# Mutants of a helical minibinder against archaeal ACR

The target was ACR, from Archaea.

Target sequence: MVRKVLKVDNKIIMKKVLFAKTTLERTKGLMFENEKKFDYALVFEFPTESKIRSSLHMLFVFFPIDVLFLNKNKIVVDKVTLTPFTPNYTPKKASKYVIEMPKGKAKGVKLGQKASWD

Starting binder sequence: SVPAEIAAEATRFREIVAILAPLFMEGDATEAAVKKRGGATPKQRATLARLKKAVGALGKEAKQILDRIEELRQ

Co-folded model of the target and the binder:
């Protein structure tokens, strides 16, 4: 399989993309991950576009991360940097995709831009 | 069966995460109150100690579940 990259408005943001596909993988997220091993964007796809179902936790996530929330058309509708152990974050707008990446990697990303990882 | 064992472990893991979230919220609120006051009361210290113990035990169980799932998939 060709290695996927994360682009926002055609600018490469991350050169490695992994996916949280199952309910377990989405619940686990980055729990117990080693910061030195976190060199990728983790993409979550939810069954529906929702504010509540796309909410996140940082329980046992030991480092800050950058997060993008995307609607069904992969448009950035919210962006946040979350700190370790944040118990809950609900995006400002209903989202179908969430992308977690190392702190700083979403620095130049703005609301309304389009993401892709093909 | 192995798939049924993994499903049961995954269910317990999700339950633990659901229990942990409100404990962290209580911890955050208590720590904020301690900071605003300039120190912890005996009640606040007891609350933080109880939360640390509960969160520690649940975190350990959650990690053990993830490790068992990994072993079962090998």
């Amino acid at each position: 399989m060709v290695r996927k990259v994360l682009k926002v408005d055609n600018k490469i943001i991350m050169k490695k993309v992994l996916f949280a596909k199952t309910t377990l993988e989405r619940t686990k997220g980055l729990m117990f991950e080693n910061e030195k091993k976190f060199d990728y964007a983790l993409v979550f796809e939810f069954p529906t576009e929702s504010k509540i179902r796309s909410s996140l936790h940082m329980l046992f996530v030991f480092f800050p991360i950058d997060v993008l929330f995307l609607n069904k058309n992969k448009i950035v509708v919210d962006k946040v940097t979350l700190t370790p152990f944040t118990p809950n974050y609900t995006p400002k707008k209903a989202s179908k995709y969430v992308i977690e990446m190392p702190k700083g990697k979403a620095k130049g990303v703005k609301l309304g831009q389009k993401a892709s990882w093909d | 069966s192995v798939p049924a064992e993994i499903a049961a472990e995954a269910t317990r893991f999700r339950e633990i995460v659901a229990i942990l979230a409100p404990l962290f919220m209580e911890g955050d609120a208590t720590e904020a109150a301690v900071k605003k006051r300039g120190g912890a009361t005996p009640k606040q210290r007891a609350t933080l100690a109880r939360l640390k113990k509960a969160v520690g035990a649940l975190g350990k169980e959650a990690k053990q579940i993830l490790d068992r799932i990994e072993e079962l998939r090998q």

Every structure and binding outcome here was predicted by computation, and none was measured.

## A10E and R14V

In simulations of the complex, the A10E/R14V mutant was predicted to bind far more favorably than the starting design, and it became the running best. On binder helix 1, Glu10 lay against target Leu24, as Ala10 had. Val14 kept Arg14's contact with target Thr27 but not Thr23, and binder Ile69 lost its contact with target Leu24. A compact nonpolar side chain may have suited the threonine's methyl group better than a long, charged one, but neither mutation was tested alone.

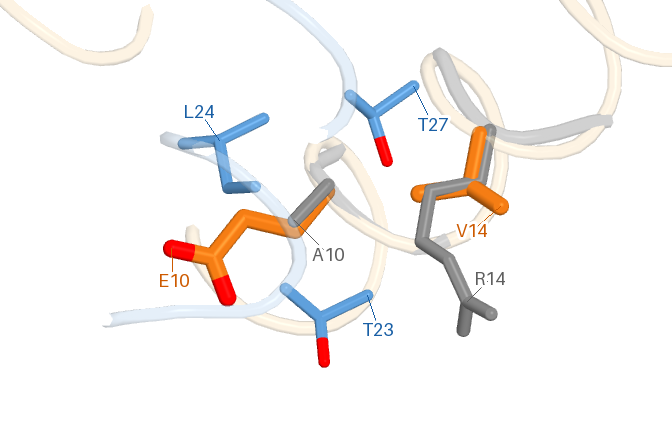
R14V and A10E beside target Thr23, Leu24 and Thr27, with old side chains in gray, new ones in orange and target residues in blue. Here and below, any dashes link polar atoms that lie close in one sampled model; the text follows the consensus of the predictions, so the two can differ.

## A21I

Against the running best, A21I was predicted to make a better binder, and it was carried forward. Ala21, on binder helix 1, had only grazed target Leu59 and Pro87. Ile21 grazed these too and just reached target His57. The larger nonpolar side chain may have filled spare room at the interface, although its contacts remained light.

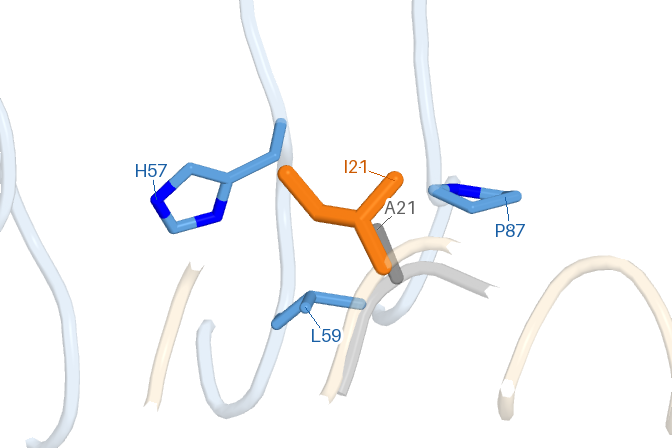
A21I near target His57, Leu59 and Pro87.

## F13E

For the F13E mutant, predicted binding deteriorated sharply. Phe13, on binder helix 1, had nestled among target Leu24, Thr27, Lys28 and Met31, whereas with Glu13 the binder could not be placed reliably. The likely cause was the exchange of a broad aromatic ring for a charge that is costly to bury against mostly nonpolar surface.

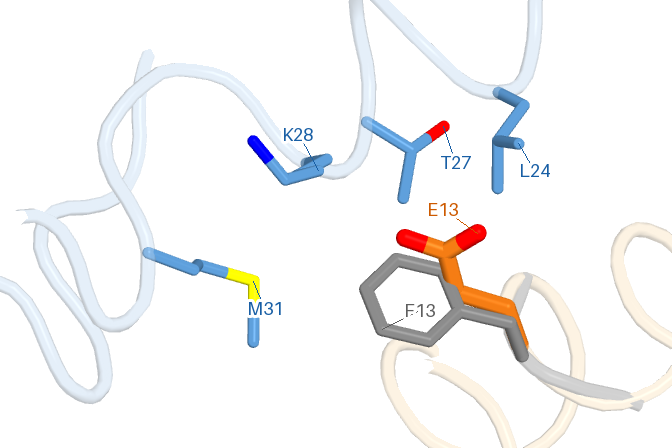
F13E laid onto the earlier design's pose, with target Leu24, Thr27, Lys28 and Met31.

## V17M and L66F

After V17M and L66F, the binder was expected to hold the target far more loosely than the running best did. Val17 on binder helix 1 had rested against target Thr27, Met31 and His57, and Leu66 on helix 2 against target Lys28 and Phe32. The mutant gave no dependable bound arrangement. Both replacements were nonpolar but larger, so crowding was plausible, though the blame could not be assigned to either one.

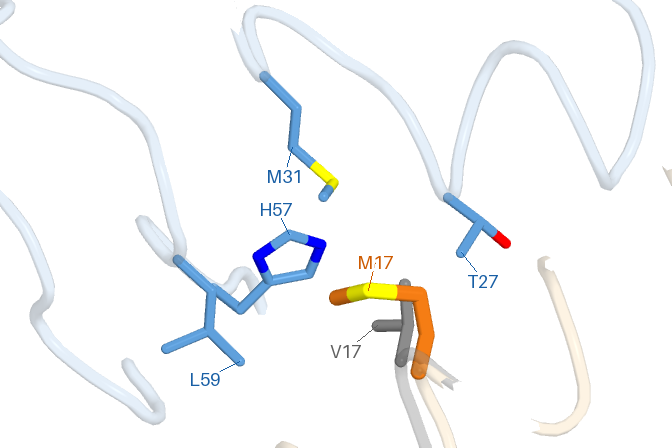
V17M among target Thr27, Met31, His57 and Leu59.

## E9L

The computed result for E9L was essentially no change from the running best, so Glu9 stayed. Neither glutamate nor leucine at this position on binder helix 1 made lasting contact with the target, which probably explained why removing the charge mattered so little.

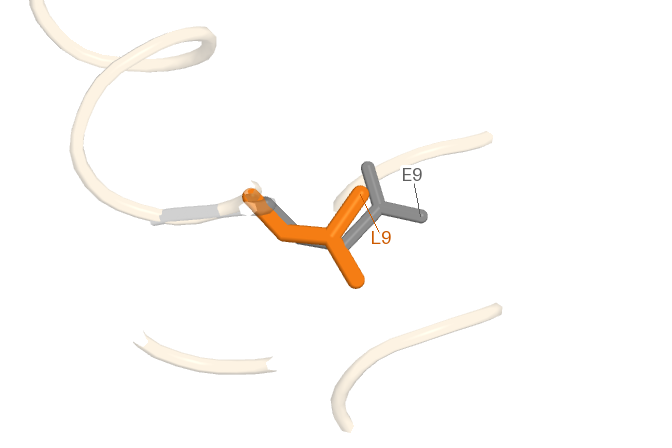
E9L, with no target residue close enough to be drawn.

## F13R

In the modelled complex, the F13R mutant bound far less favorably than the running best. The packing of binder Phe13 against target Leu24, Thr27, Lys28 and Met31 again gave way to an uncertain placement. Charges of both signs had now fared badly, suggesting that this patch needed nonpolar bulk.

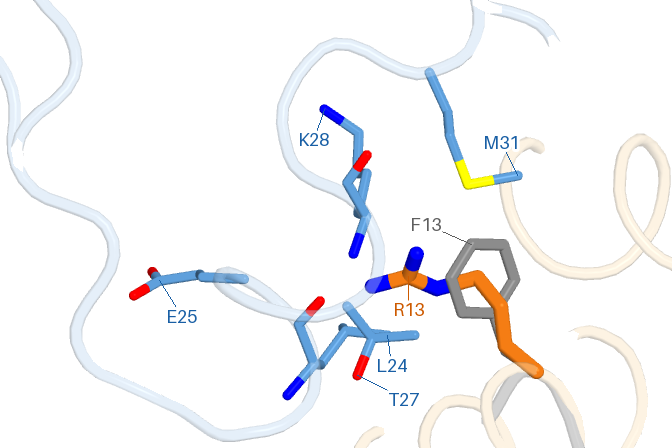
F13R laid onto the earlier design's pose, with target Leu24, Glu25, Thr27, Lys28 and Met31.

## M25Q

M25Q was predicted to leave the binder about level with the running best and was not kept. Met25, on binder helix 1, had touched target Pro87 and Asn88, while Gln25 retained only Pro87. A polar side chain of similar length apparently served as well, and the asparagine contact seemed dispensable.

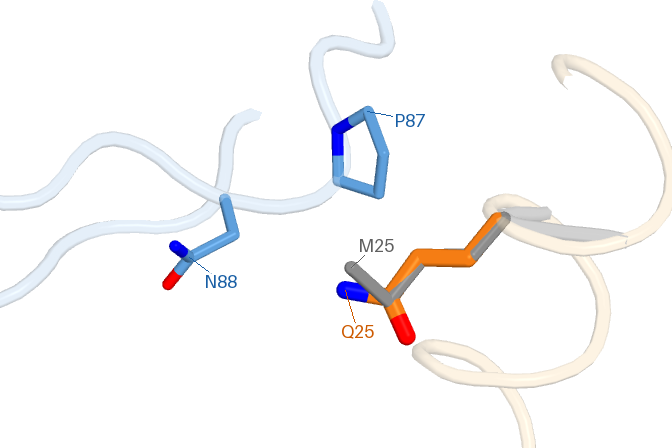
M25Q beside target Pro87 and Asn88.

## V55Q

For the V55Q mutant, predicted binding improved, and it became the running best. On binder helix 2, valine and glutamine alike only brushed target Phe60, but elsewhere binder Ile21 settled against target His57. The benefit may have been indirect: glutamine generally suits a helix better than β-branched valine does, and it is more comfortable in water.

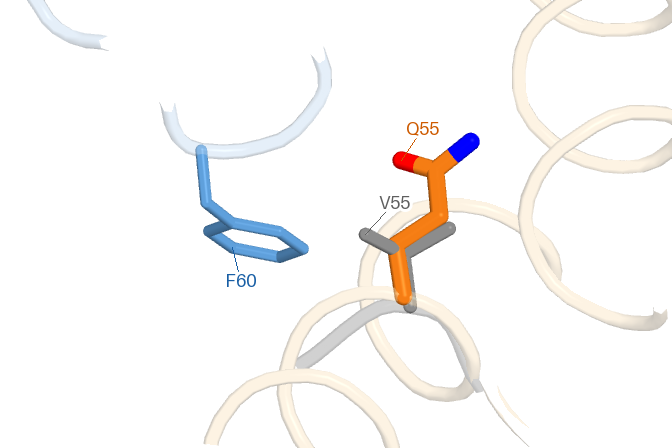
V55Q near target Phe60.

## A62D

After A62D, the binder's modelled hold on the target was far looser than that of the running best. Ala62, on binder helix 2, had set its methyl group against target Phe32. With Asp62, no trustworthy pose emerged. A larger, charged group was probably hard to accommodate so close to the aromatic ring, and aspartate also tends to weaken helices.

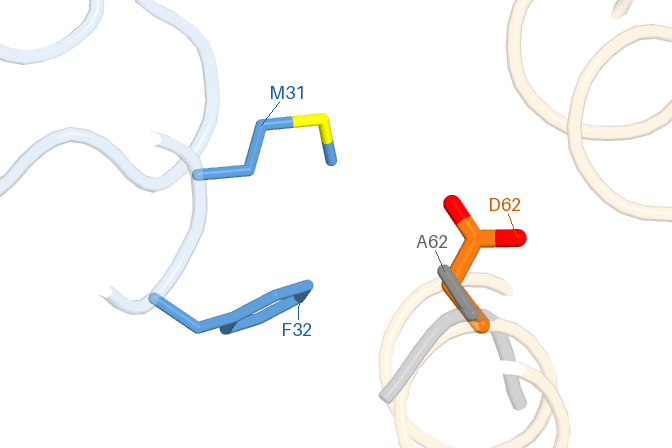
A62D laid onto the earlier design's pose, with target Met31 and Phe32.

## F24V

F24V registered as a predicted regression from the running best. Phe24, on binder helix 1, had spanned target loop residues Leu59, Phe60 and Phe85. Val24 met target Leu59 and Pro87 but neither aromatic ring. Binder Leu20 also gained target Leu59, while binder Ile21 came away from target His57. Valine was probably too short to replace the packing between rings.

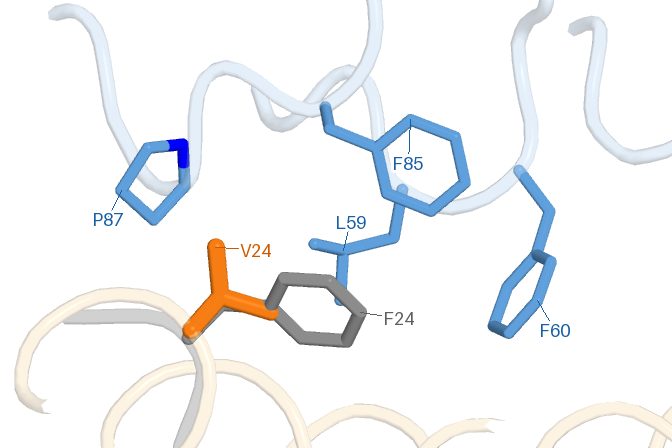
F24V among target Leu59, Phe60, Phe85 and Pro87.

## Q55I

In simulations, the Q55I mutant was predicted to bind less favorably than the running best. Binder Ile55 skimmed target Phe60 just as Gln55 had, so the contacts did not explain the decline. Isoleucine and valine are both nonpolar and β-branched, and both trailed glutamine, consistent with a preference for a polar, helix-friendly residue here.

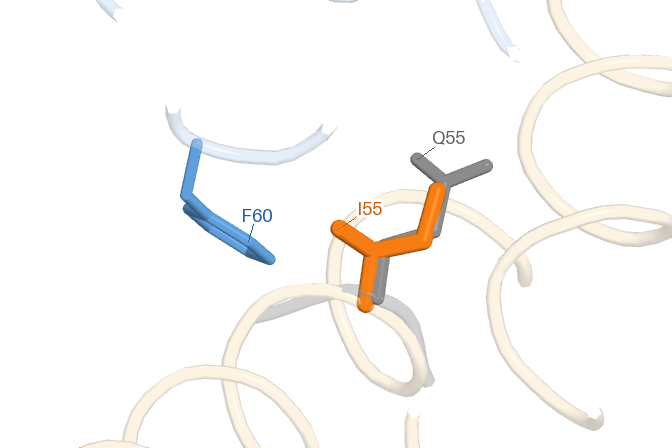
Q55I near target Phe60.

## V17S

Against the running best, V17S was predicted to make a far poorer binder. Binder Val17 had fitted against target Thr27, Met31 and His57, whereas Ser17 scarcely reached Thr27 and Met31 and lost His57. The small polar side chain probably left a gap where the target's helix and loops came together.

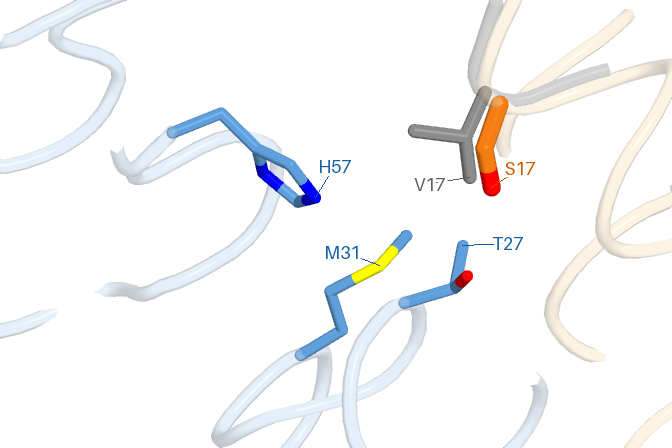
V17S beside target Thr27, Met31 and His57.

## I69L

For the I69L mutant, computed binding persisted roughly unchanged, and Ile69 stayed. In the running best, this residue on binder helix 2 was back in contact with target Leu24, and Leu69 preserved that contact. Either branching pattern seemed acceptable in a nonpolar side chain of this size.

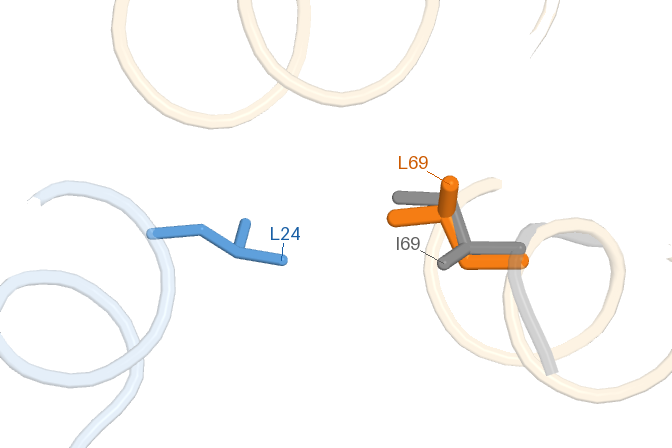
I69L beside target Leu24.

## M25L

After M25L, the binder was expected to hold on about as tightly as the running best, and the mutation was set aside. Binder Leu25 leaned on target Pro87 as Met25 had, and binder Phe24 picked up the same proline without evident benefit. Together with M25Q, this marked position 25 as fairly tolerant.

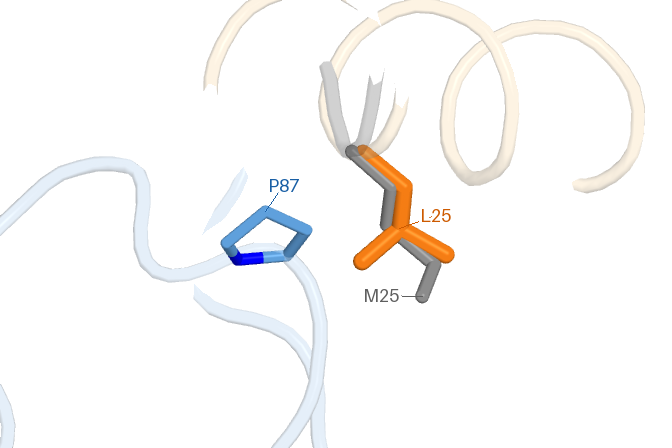
M25L beside target Pro87.

## I21Y

The prediction for I21Y was a step back from the running best. Binder Ile21 had pressed against target His57. Tyr21 instead lay against target Pro87 and Asn88 and formed a hydrogen bond to the latter. The ring may have been too large for the space isoleucine occupied, and its new contacts apparently did not make up for leaving the histidine.

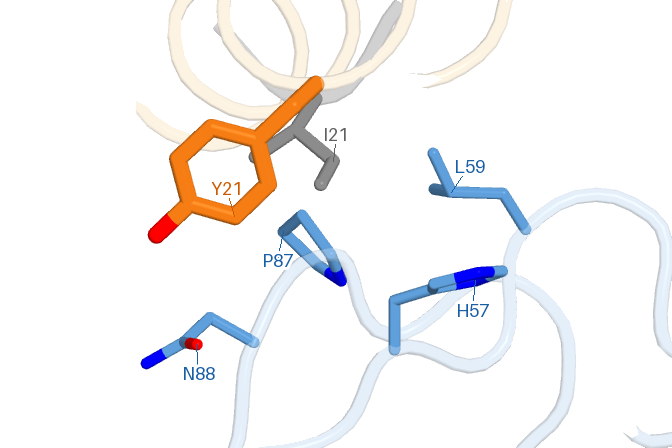
I21Y among target His57, Leu59, Pro87 and Asn88.

## E10S

In the simulated complex, the E10S mutant was expected to bind about as favorably as the running best, so Glu10 was retained. Binder Ser10 touched target Leu24, as glutamate and alanine had. The negative charge therefore seemed unnecessary, which hinted at a larger role for R14V in the first mutant without establishing it.

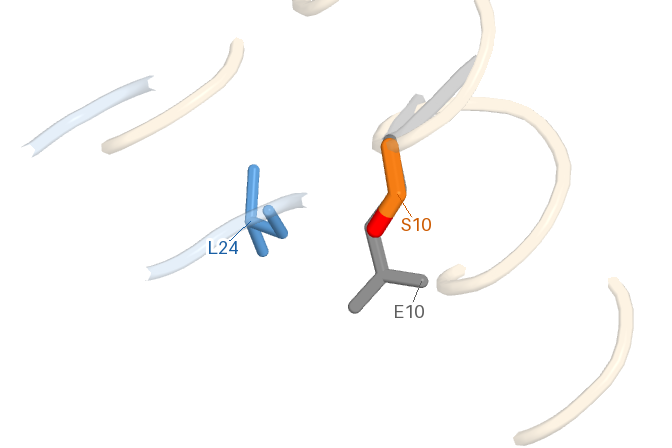
E10S beside target Leu24.

## I69S

I69S was predicted to leave the binder poorer than the running best. Binder Ile69 had reached target Leu24, but Ser69 made no persistent contact with the target. Since leucine had been tolerated, the position probably needed enough nonpolar length to cross that distance.

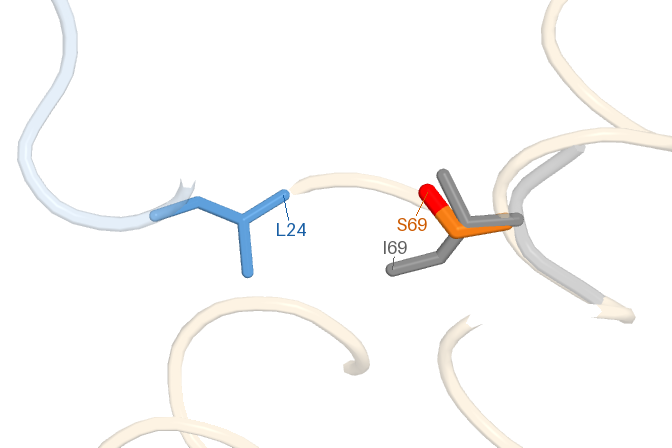
I69S near target Leu24.

## L20V and I69Q

For the L20V/I69Q mutant, modelled binding deteriorated greatly. On binder helix 1, Val20 met target Leu59 where Leu20 had met Phe60, and binder Ile21 also gained Leu59. On helix 2, Gln69 kept only a glancing contact with target Leu24. Nonpolar packing appeared to have suffered at both sites, but the share of each mutation was unresolved.

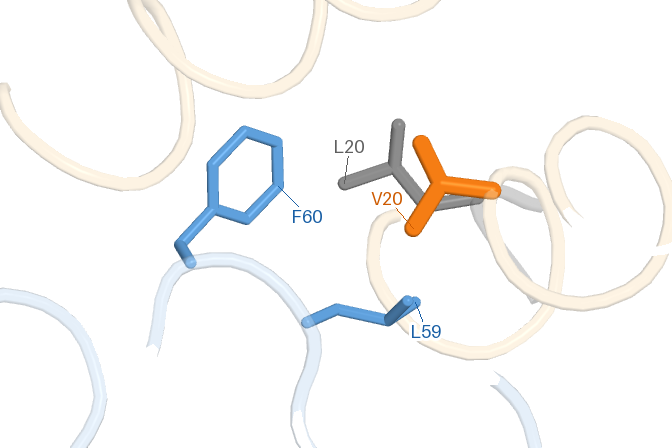
L20V beside target Leu59 and Phe60.

## G59V

After G59V, the binder was predicted to grip the target far more loosely than the running best did. Gly59, on binder helix 2, had lain just within reach of target Phe32 and Phe60. Val59 pressed against both, but binder Leu20 lost target Phe60 and binder Ala62 lost target Phe32. The added side chain probably acted as a wedge, making its own contacts at the expense of others.

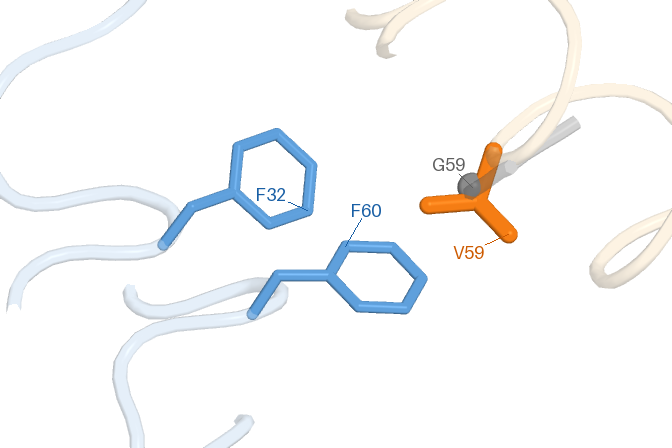
G59V beside target Phe32 and Phe60.

## The design with A10E, R14V, A21I and V55Q

The best design overall carried A10E, R14V, A21I and V55Q. It was predicted to bind far better than the starting design, and its interface was modelled with confidence.

Final binder sequence: SVPAEIAAEETRFVEIVAILIPLFMEGDATEAAVKKRGGATPKQRATLARLKKAQGALGKEAKQILDRIEELRQ

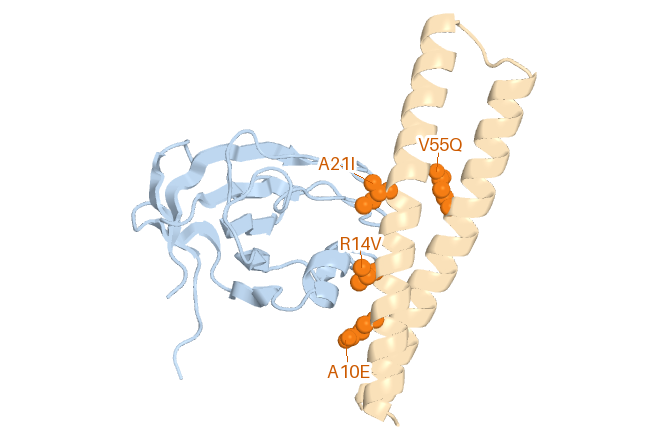
The whole final complex, with the target in pale blue, the binder in pale orange and the side chains that differ from the start as orange spheres.

## What the predictions favored

The predictions favored a largely nonpolar face with closely matched side-chain sizes. On binder helix 1, that meant aromatic Phe13 against target Leu24, Thr27, Lys28 and Met31, compact Val17 against target Thr27, Met31 and His57, and aromatic Phe24 against target Leu59, Phe60 and Phe85. Medium-sized Ile21, beside target His57, did better than either alanine or tyrosine.

On binder helix 2, they favored tiny Gly59 and Ala62 next to target Phe32, isoleucine or leucine at position 69 for target Leu24, and polar glutamine at position 55. Binder Val14, Leu20 and Leu66 also lined the interface, but these positions were only ever changed alongside another. Binder positions 9, 10 and 25 tolerated the single mutations tried.

The changes to avoid in the binder were charge at positions 13 and 62, smaller side chains at 17, 24 and 69, and added bulk at 59. New contacts were no guarantee of better predicted binding when they displaced existing ones.